Mutating a minibinder against a bacterial DUF402 domain-containing protein

Target sequence: MRKPETMVIHYFRPPDRRLDIEADLLYQDDEVIVTSHILCGASKPLVIEGETVIDNGYRAVFAEYRKHWHDVAKIFRPEGTEQGFTGYYADINTPSEERDDGYWTKDLFLDLWISPDRSKIVVLDEDEFAEAIGNGWITEDEARSAKAELDRLIKRFHQGSFPPALLERFS

Starting binder sequence: GFFLDEPDETLEEFQAARRILREAARGKNLEDAIREIEEQIKTTKNPRVKKFLEQLLRILRRRAQ

The two are predicted to dock like this:
Amino acid sequence: MRKPETMVIHYFRPPDRRLDIEADLLYQDDEVIVTSHILCGASKPLVIEGETVIDNGYRAVFAEYRKHWHDVAKIFRPEGTEQGFTGYYADINTPSEERDDGYWTKDLFLDLWISPDRSKIVVLDEDEFAEAIGNGWITEDEARSAKAELDRLIKRFHQGSFPPALLERFS
Amino acid sequence: GFFLDEPDETLEEFQAARRILREAARGKNLEDAIREIEEQIKTTKNPRVKKFLEQLLRILRRRAQ
């Protein structure tokens, strides 16, 4: 088997957390970068209606849209687990900035979860977003762009155009 | 985001463990990777890191079969 290409995701979460995530590069063009990696670093799982949907050890396939203010992922339970796909997760972040070995992005403290059958959307971490604004960790322009992006993704979800069809080509 | 809220030293443990899996996927010896993960399970003090290591170990063992 050929070794997969890699890309480093240079992730910044204000005020001072920086993490370099080495990921498998699955696809890229001038609009989007698709990667995969094993999630880790969470102190607790995401649980929706009594079911764990994201935790350390789960695998994510992310689509990062270079000129938009989000990424979106398919989330899978660890390799070898039955019923692996648990839904979609989207981060509101800054548009990617190119780096020699990958890209840089800044977390803007808003997230979404969408059920695997696409019947349900949940906005996450609105209190973290309010806190980030209050602490000056994101600018007024960033906060406005983040809210506008969130509203647009929710509208696209209800119109049936988010999550994007592109993600279905990867697993 | 939802992730990346563990302290820095704990994040380093998670990343070191994930790197072992990635190196095995890139053609490193699977049996060496299994031994490295087994040793980290014995030495880590963090139960969330231990759980993660156990999940990685299951992946490696399945690939070694």
């Amino acid at each position: 088997m050929r070794k997969p290409e890699t890309m480093v995701i240079h992730y910044f979460r204000p005020p001072d957390r920086r993490l370099d995530i080495e990921a498998d590069l699955l696809y890229q063009d001038d609009e989007v970068i698709v990667t995969s990696h094993i999630l880790c670093g969470a102190s607790k799982p995401l649980v929706i209606e009594g079911e764990t949907v994201i935790d350390n050890g789960y695998r994510a396939v992310f689509a990062e849209y270079r000129k938009h203010w989000h990424d979106v992922a398919k989330i899978f339970r660890p390799e070898g687990t039955e019923q692996g796909f648990t839904g979609y997760y989207a981060d509101i972040n800054t548009p990617s900035e190119e780096r020699d070995d990958g890209y840089w992005t800044k977390d803007l403290f808003l997230d979404l979860w969408i059920s695997p059958d696409r019947s349900k959307i949940v906005v996450l971490d609105e209190d973290e977003f309010a806190e980030a604004i209050g602490n000056g960790w994101i600018t007024e322009d960033e906060a406005r762009s983040a809210k506008a992006e969130l509203d647009r993704l929710i509208k696209r979800f209800h119109q049936g155009s988010f999550p994007p069809a592109l993600l279905e080509r990867f697993s | 985001g939802f992730f990346l809220d563990e302290p820095d030293e704990t994040l380093e443990e998670f990343q070191a463990a994930r790197r072992i899996l990635r190196e095995a996927a890139r053609g490193k010896n699977l049996e060496d990777a299994i031994r490295e993960i087994e040793e980290q399970i014995k030495t880590t003090k963090n139960p969330r890191v231990k759980k993660f290591l156990e999940q990685l170990l299951r992946i490696l063992r399945r690939r070694a079969q």

All structures and outcomes here are predicted by a model, and none has been measured.

Q: The starting binder is the incumbent, the design to beat. Its F52, in helix 3, rests against target I38, C40, N56 and G57, while its Q55 only grazes target N56, G57 and P78. What do F52S and Q55R do together?

A: Predicted affinity falls sharply, and the model finds no reliable placement for the binder. Serine cannot cover the surface that a phenyl ring does, so the loss of F52 is a plausible cause, although the arginine may contribute.

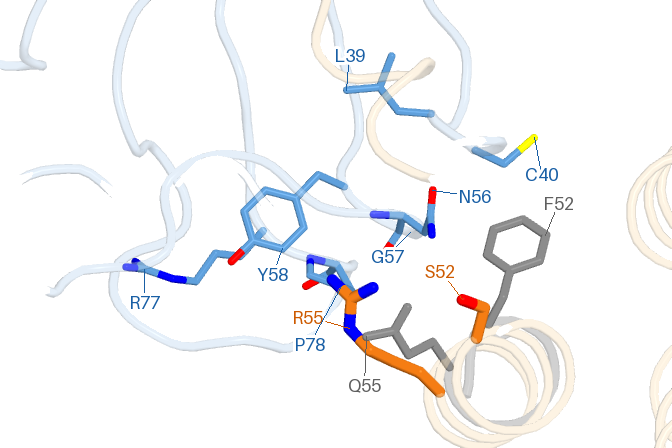
F52S and Q55R are overlaid on the earlier pose near target C40, N56, G57 and P78, with old side chains gray, new ones orange and target residues blue. Here and below, any dashes link polar atoms that lie close in one sampled model; a bond that most other predictions lack is treated as absent in the text.

Q: In binder helix 1, F14 lies against target C40, G41 and N56, and Q15 against target L19. How does a mutant with F14A and Q15S fare?

A: It is a poorer predicted binder. A14 reaches only target C40, and S15 hardly meets target L19. Binder R18 also shifts from target I38 and C40 toward I21. The smaller side chains probably leave this face of the helix underpacked.

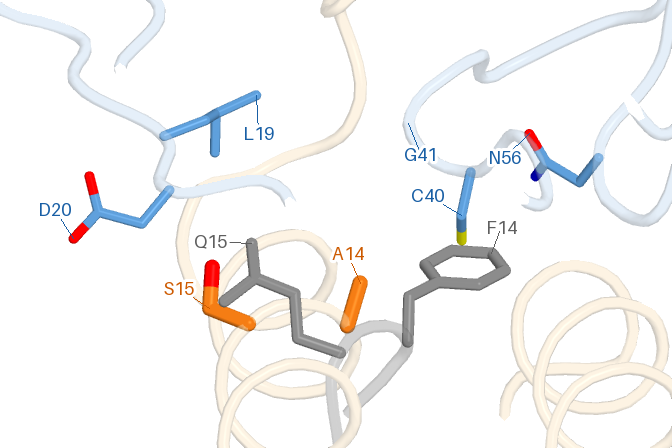
F14A and Q15S are shown with target L19, C40, G41 and N56.

Q: Binder D5, in the N-terminal loop, hydrogen bonds to target G41 and S43. Binder F14 covers target C40, G41 and N56, and binder R48 leans on target S43. What follows from D5T, F14A and R48K?

A: The predicted effect is strongly negative, with no dependable pose to inspect. F14A has already appeared in a losing mutant, and threonine may be unable to reproduce aspartate's hold on target S43. The individual effects cannot be separated.

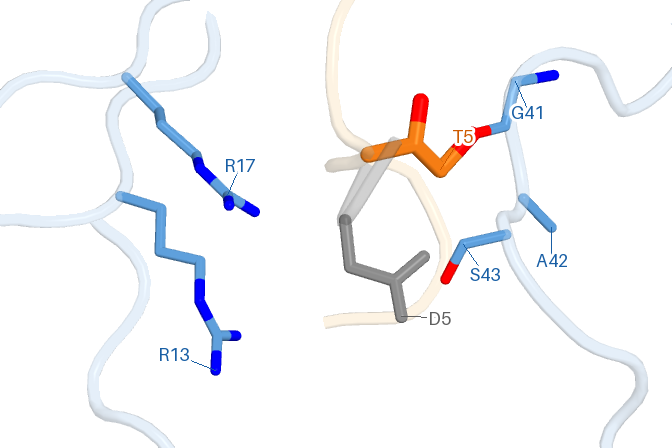
D5T is shown near target R17, G41, A42 and S43.

Q: Binder G1 makes backbone hydrogen bonds to target R13 and D107. Binder E6 makes them to target R17 and G41, and nestles against target G41, A42 and S43. What is the effect of G1I with E6R?

A: The mutant is much less likely to bind, by the model. I1 gains packing on target Y11, D91 and D107, but R6 has only a backbone bond to target S43, and binder D5 lets go of that serine. A positive charge near target R17 may unsettle the loop.

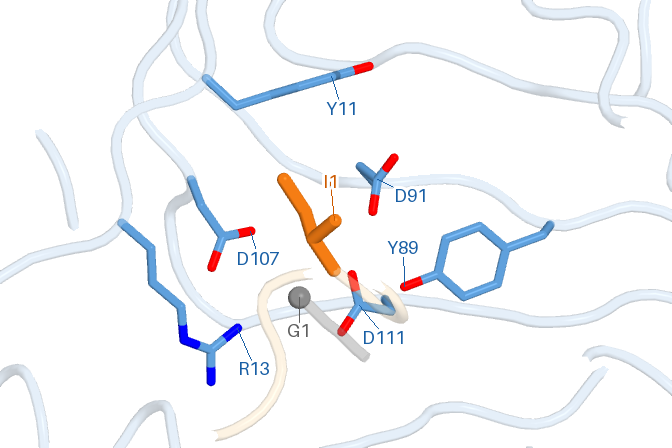
G1I is shown among target Y11, R13, D91, D107 and D111.

Q: Binder F3 touches target L39, binder R22 forms salt bridges with target E22 and D24, and binder R48 touches target S43. Where do F3L, R22T and R48L leave the design?

A: Predicted affinity is lower. L3 and L48 retain their predecessors' partners, but T22 only skims target E22, and binder F2 slips off target L46 and Y89. The lost salt bridges are a reasonable suspect, since threonine is too short and lacks the charge to replace them.

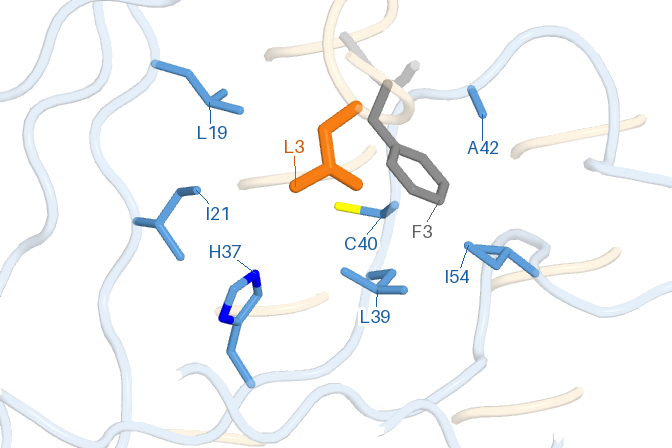
F3L is shown with target I21, L39, C40 and A42.

Q: Binder F3 sits on target L39, binder F52 on the target patch around I38 and C40, and binder R63 pairs with target E79. What comes of F3Y, F52Y and R63V?

A: A large drop in predicted affinity follows, and the model cannot settle on a complex. Either new hydroxyl could be hard to accommodate in a snug, largely nonpolar site, and valine cannot form a salt bridge. Any of these could be responsible.

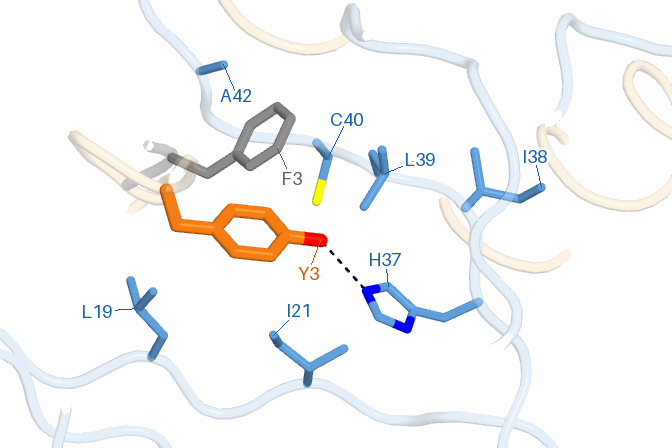
F3Y is shown near target I21, H37, L39 and C40.

Q: Binder G1 meets target R13 and D107 through its backbone, and binder Q15 lies on target L19. How do G1M and Q15M compare with the incumbent?

A: The mutant is a better predicted binder and becomes the incumbent, so both mutations carry forward. M1 lies against target Y11 and D91, with backbone bonds to target R13 and D111. M15 only brushes target D20, I21 and C40, while binder R22 and R26 gain hydrogen bonds to target T6. Methionine probably fills space that glycine left empty. I1 found similar packing, so E6R may have masked a benefit there.

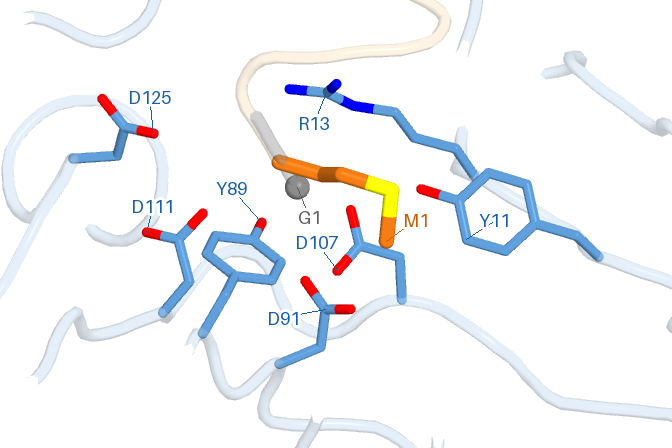
G1M is shown among target Y11, R13, D91 and D111.

Q: Binder F2 now sits among target A42, L46, I54 and Y89. Binder R18 bonds to the backbone of target I38 and lies along I38 and C40. What happens with F2P and R18Q?

A: Predicted affinity falls. P2 touches only target Y89, and Q18 keeps the hydrogen bond without the packing. Binder M1 moves off target D91 toward I21, H37 and F62. Proline probably underfills the hydrophobic site and redirects the chain.

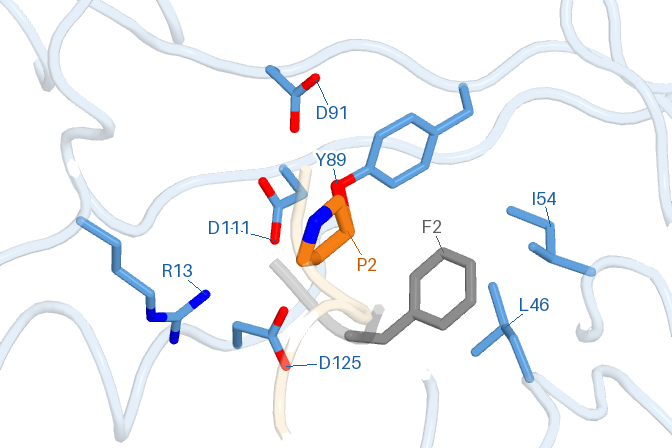
F2P is shown with target L46, I54 and Y89.

Q: Binder E6 ties the loop to target R17 and G41, and binder F14 covers target C40, G41 and N56. What does the model make of E6K with F14Y?

A: It rates the mutant far less likely to bind. Y14 keeps the ring's contacts and adds a hydrogen bond to target N56, but K6 scarcely reaches target R17, and binder D5 loses its bonds to the backbone of target G41 and S43. A positive residue at position 6 again seems to loosen the loop.

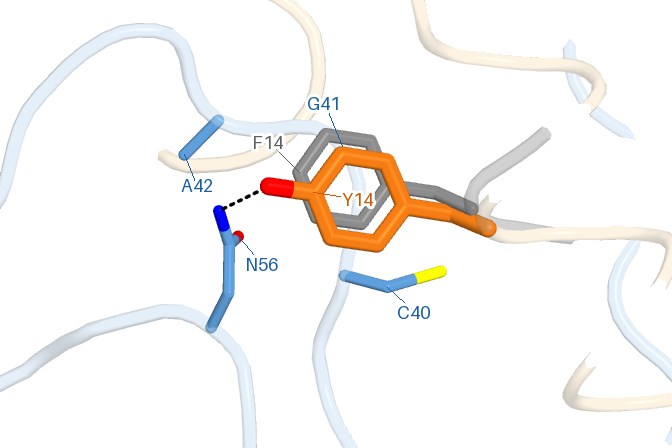
F14Y is shown beside target C40, G41, A42 and N56.

Q: Binder E6 holds target R17 and G41, while binder R62, in helix 3, hydrogen bonds to the backbone of target E79. How does E6R fare alongside R62Y?

A: Predicted affinity is much lower. Y62 settles against target E79 and G80, but R6 has no lasting contact with the target. Binder D5 loses its bond to target G41, and binder L11 leaves target R17. The recurring damage around the loop points toward E6R.

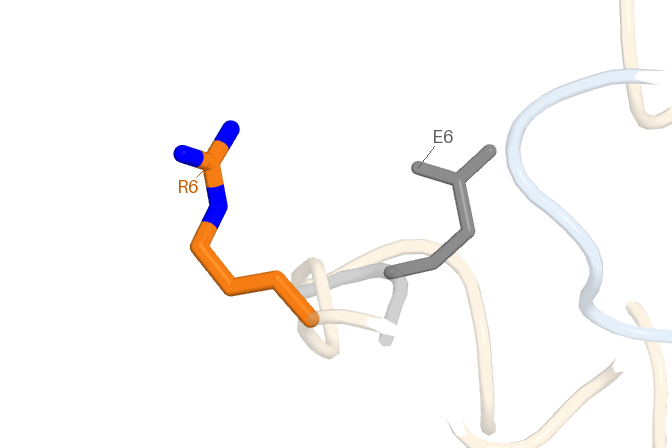
E6R is shown with the old binder overlaid on the new pose, and no target residue is near enough to draw.

Q: Return to binder E6, against target G41 through S43, and binder F14, against target C40, G41 and N56. What if the mutations are E6Q and F14Y?

A: The predicted effect is negative, though milder than with E6K. Q6 preserves the backbone bonds to target R17 and G41, and Y14 bonds to target N56 but leaves G41. Because this mutant differs from the lysine version only at position 6, glutamine is evidently the better tolerated. The remaining deficit could come from the missing negative charge or from the tyrosine.

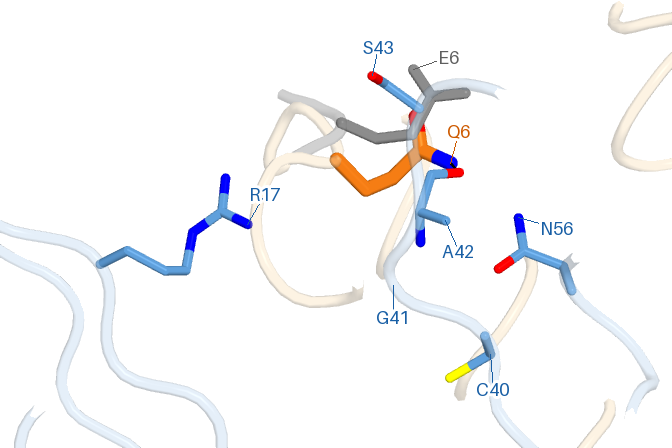
E6Q is shown with target R17, G41, A42 and S43.

Q: Binder F3 contacts target L39 and A42, binder E6 bonds to target R17 and G41, and binder R62 bonds to target E79. What results from F3H, E6R and R62Y?

A: This is a much poorer predicted binder. H3 touches target L19, I21 and L39, and Y62 again finds target E79 and G80. R6 makes only glancing contact with target R17, and binder D8 loses its salt bridge to that residue. E6R with R62Y already fared badly, so little can be learned about the histidine.

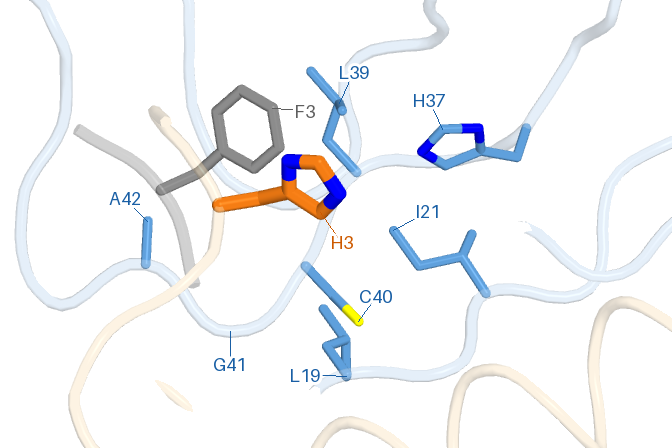
F3H is shown near target L19, I21, L39 and A42.

Q: In helix 1, binder L11 is set against target R17, L19 and G41, and binder L21 just grazes target I38. What do L11Y and L21M bring?

A: Predicted affinity drops steeply. Y11 keeps target L19 and G41 but loses R17, M21 finds no stable partner, and binder R22 and R26 give up their bonds to target T6. Tyrosine may be too bulky at position 11, but these modest contact changes do not explain so large a fall.

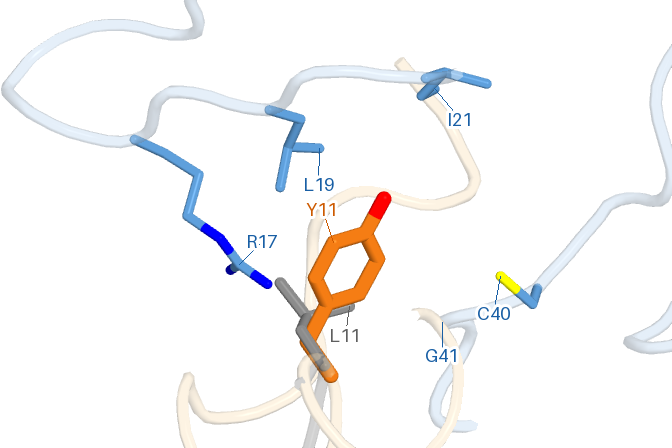
L11Y is shown with target R17, L19 and G41.

Q: Binder G27 has no regular target contact, binder R48 rests on target S43, and binder Q55 skims target N56, G57 and P78. What is the result of G27Y, R48K and Q55L?

A: Predicted affinity is essentially unchanged, and the incumbent stays. Y27 remains out of contact, K48 adds a bond to the backbone of target S43, and L55 lies against target G57 and P78. Binder R26 loses its bonds to target P4 and T6. These positions may be tolerant, or gains and losses may cancel.

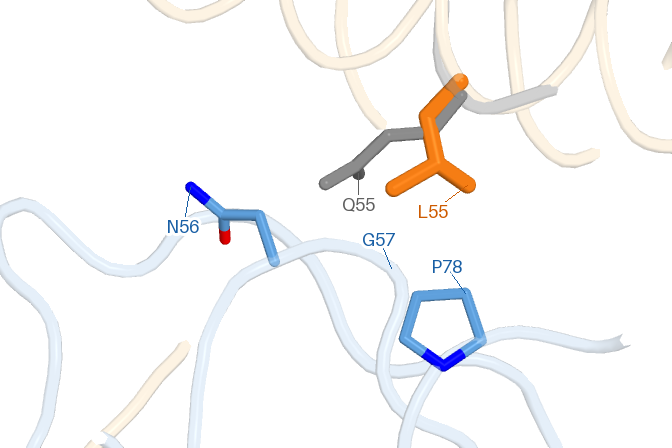
Q55L is shown with target N56, G57 and P78.

Q: Binder L21 lightly touches target I38, binder Q55 lightly touches target N56, G57 and P78, and binder R62 bonds to the backbone of target E79. How do L21Y, Q55T and R62Y perform?

A: Predicted affinity rises, and this mutant becomes the incumbent with all three mutations. Y21 packs against target I38, T55 and binder I59 against target P78, and Y62 against target E79 and G80. Fuller packing at the edge of the interface probably helps, though no single mutation can take the credit. R62Y's presence here supports blaming E6R in the earlier mutants that had both.

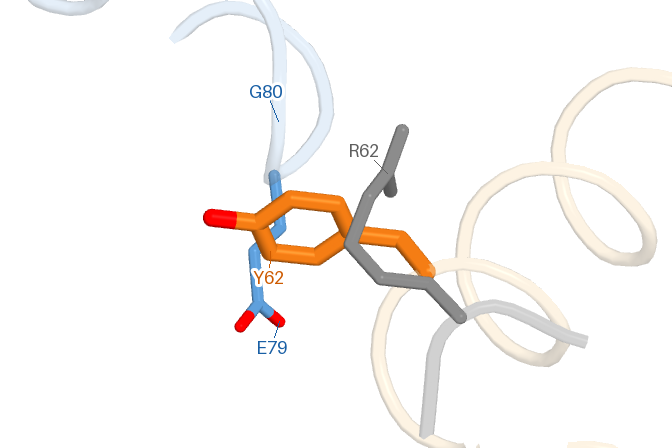
R62Y is shown beside target E79 and G80.

Q: Binder F3 now lies against target L39, I54 and Y89, and binder F52 still covers target I38, C40, N56 and G57. What happens with F3H and F52L?

A: The predicted effect is heavily negative, and no trustworthy pose emerges. Histidine brings polarity to a hydrophobic site, and leucine lacks a flat ring. Serine, tyrosine and leucine at position 52 all accompany the loss of a reliable pose, suggesting a close fit for phenylalanine, although none was tested alone.

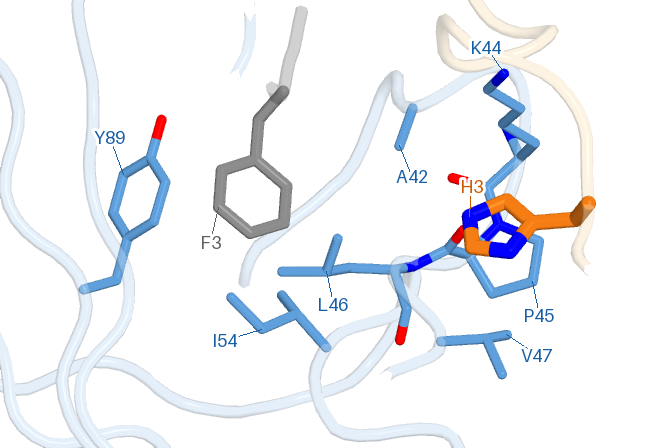
F3H is overlaid on the earlier pose near target A42, L46, I54 and Y89.

The best design carries G1M, Q15M, L21Y, Q55T and R62Y. It is a better predicted binder than the start, and the model is confident in its interface.

Final binder sequence: MFFLDEPDETLEEFMAARRIYREAARGKNLEDAIREIEEQIKTTKNPRVKKFLETLLRILRYRAQ

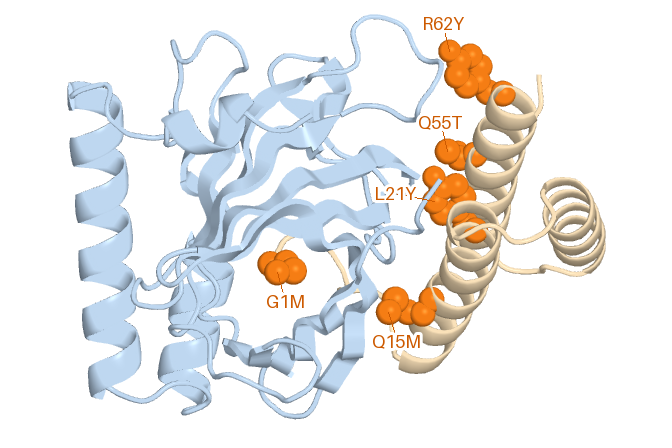
The final complex is shown with the target pale blue, the binder pale orange and side chains that differ from the start as orange spheres.

The predictions favor a binder whose N-terminal loop fits closely into this target. That means methionine at position 1 against target Y11 and D91, and phenylalanines at 2 and 3 against target L39, L46, I54 and Y89. Binder L4 covers target Y11 and L19, while D5 and E6 fasten the loop to target R17, G41 and S43.

On the helices, they favor F14 and F52 over the target patch around C40 and N56, leucine at 11, and a long arginine at 18 along target I38. Complementary charges link binder D8 to target R17, binder R22 to target E22 and D24, binder K51 to target D55, and binder R63 to target E79. The edges accept added packing, as with binder M15, Y21, T55 and Y62.

The predictions argue most consistently against a positive charge at binder position 6 and against replacing F52. Shrinking F2, F14 or R22, or enlarging L11, also looks unfavorable, though each of these was tried only alongside other mutations.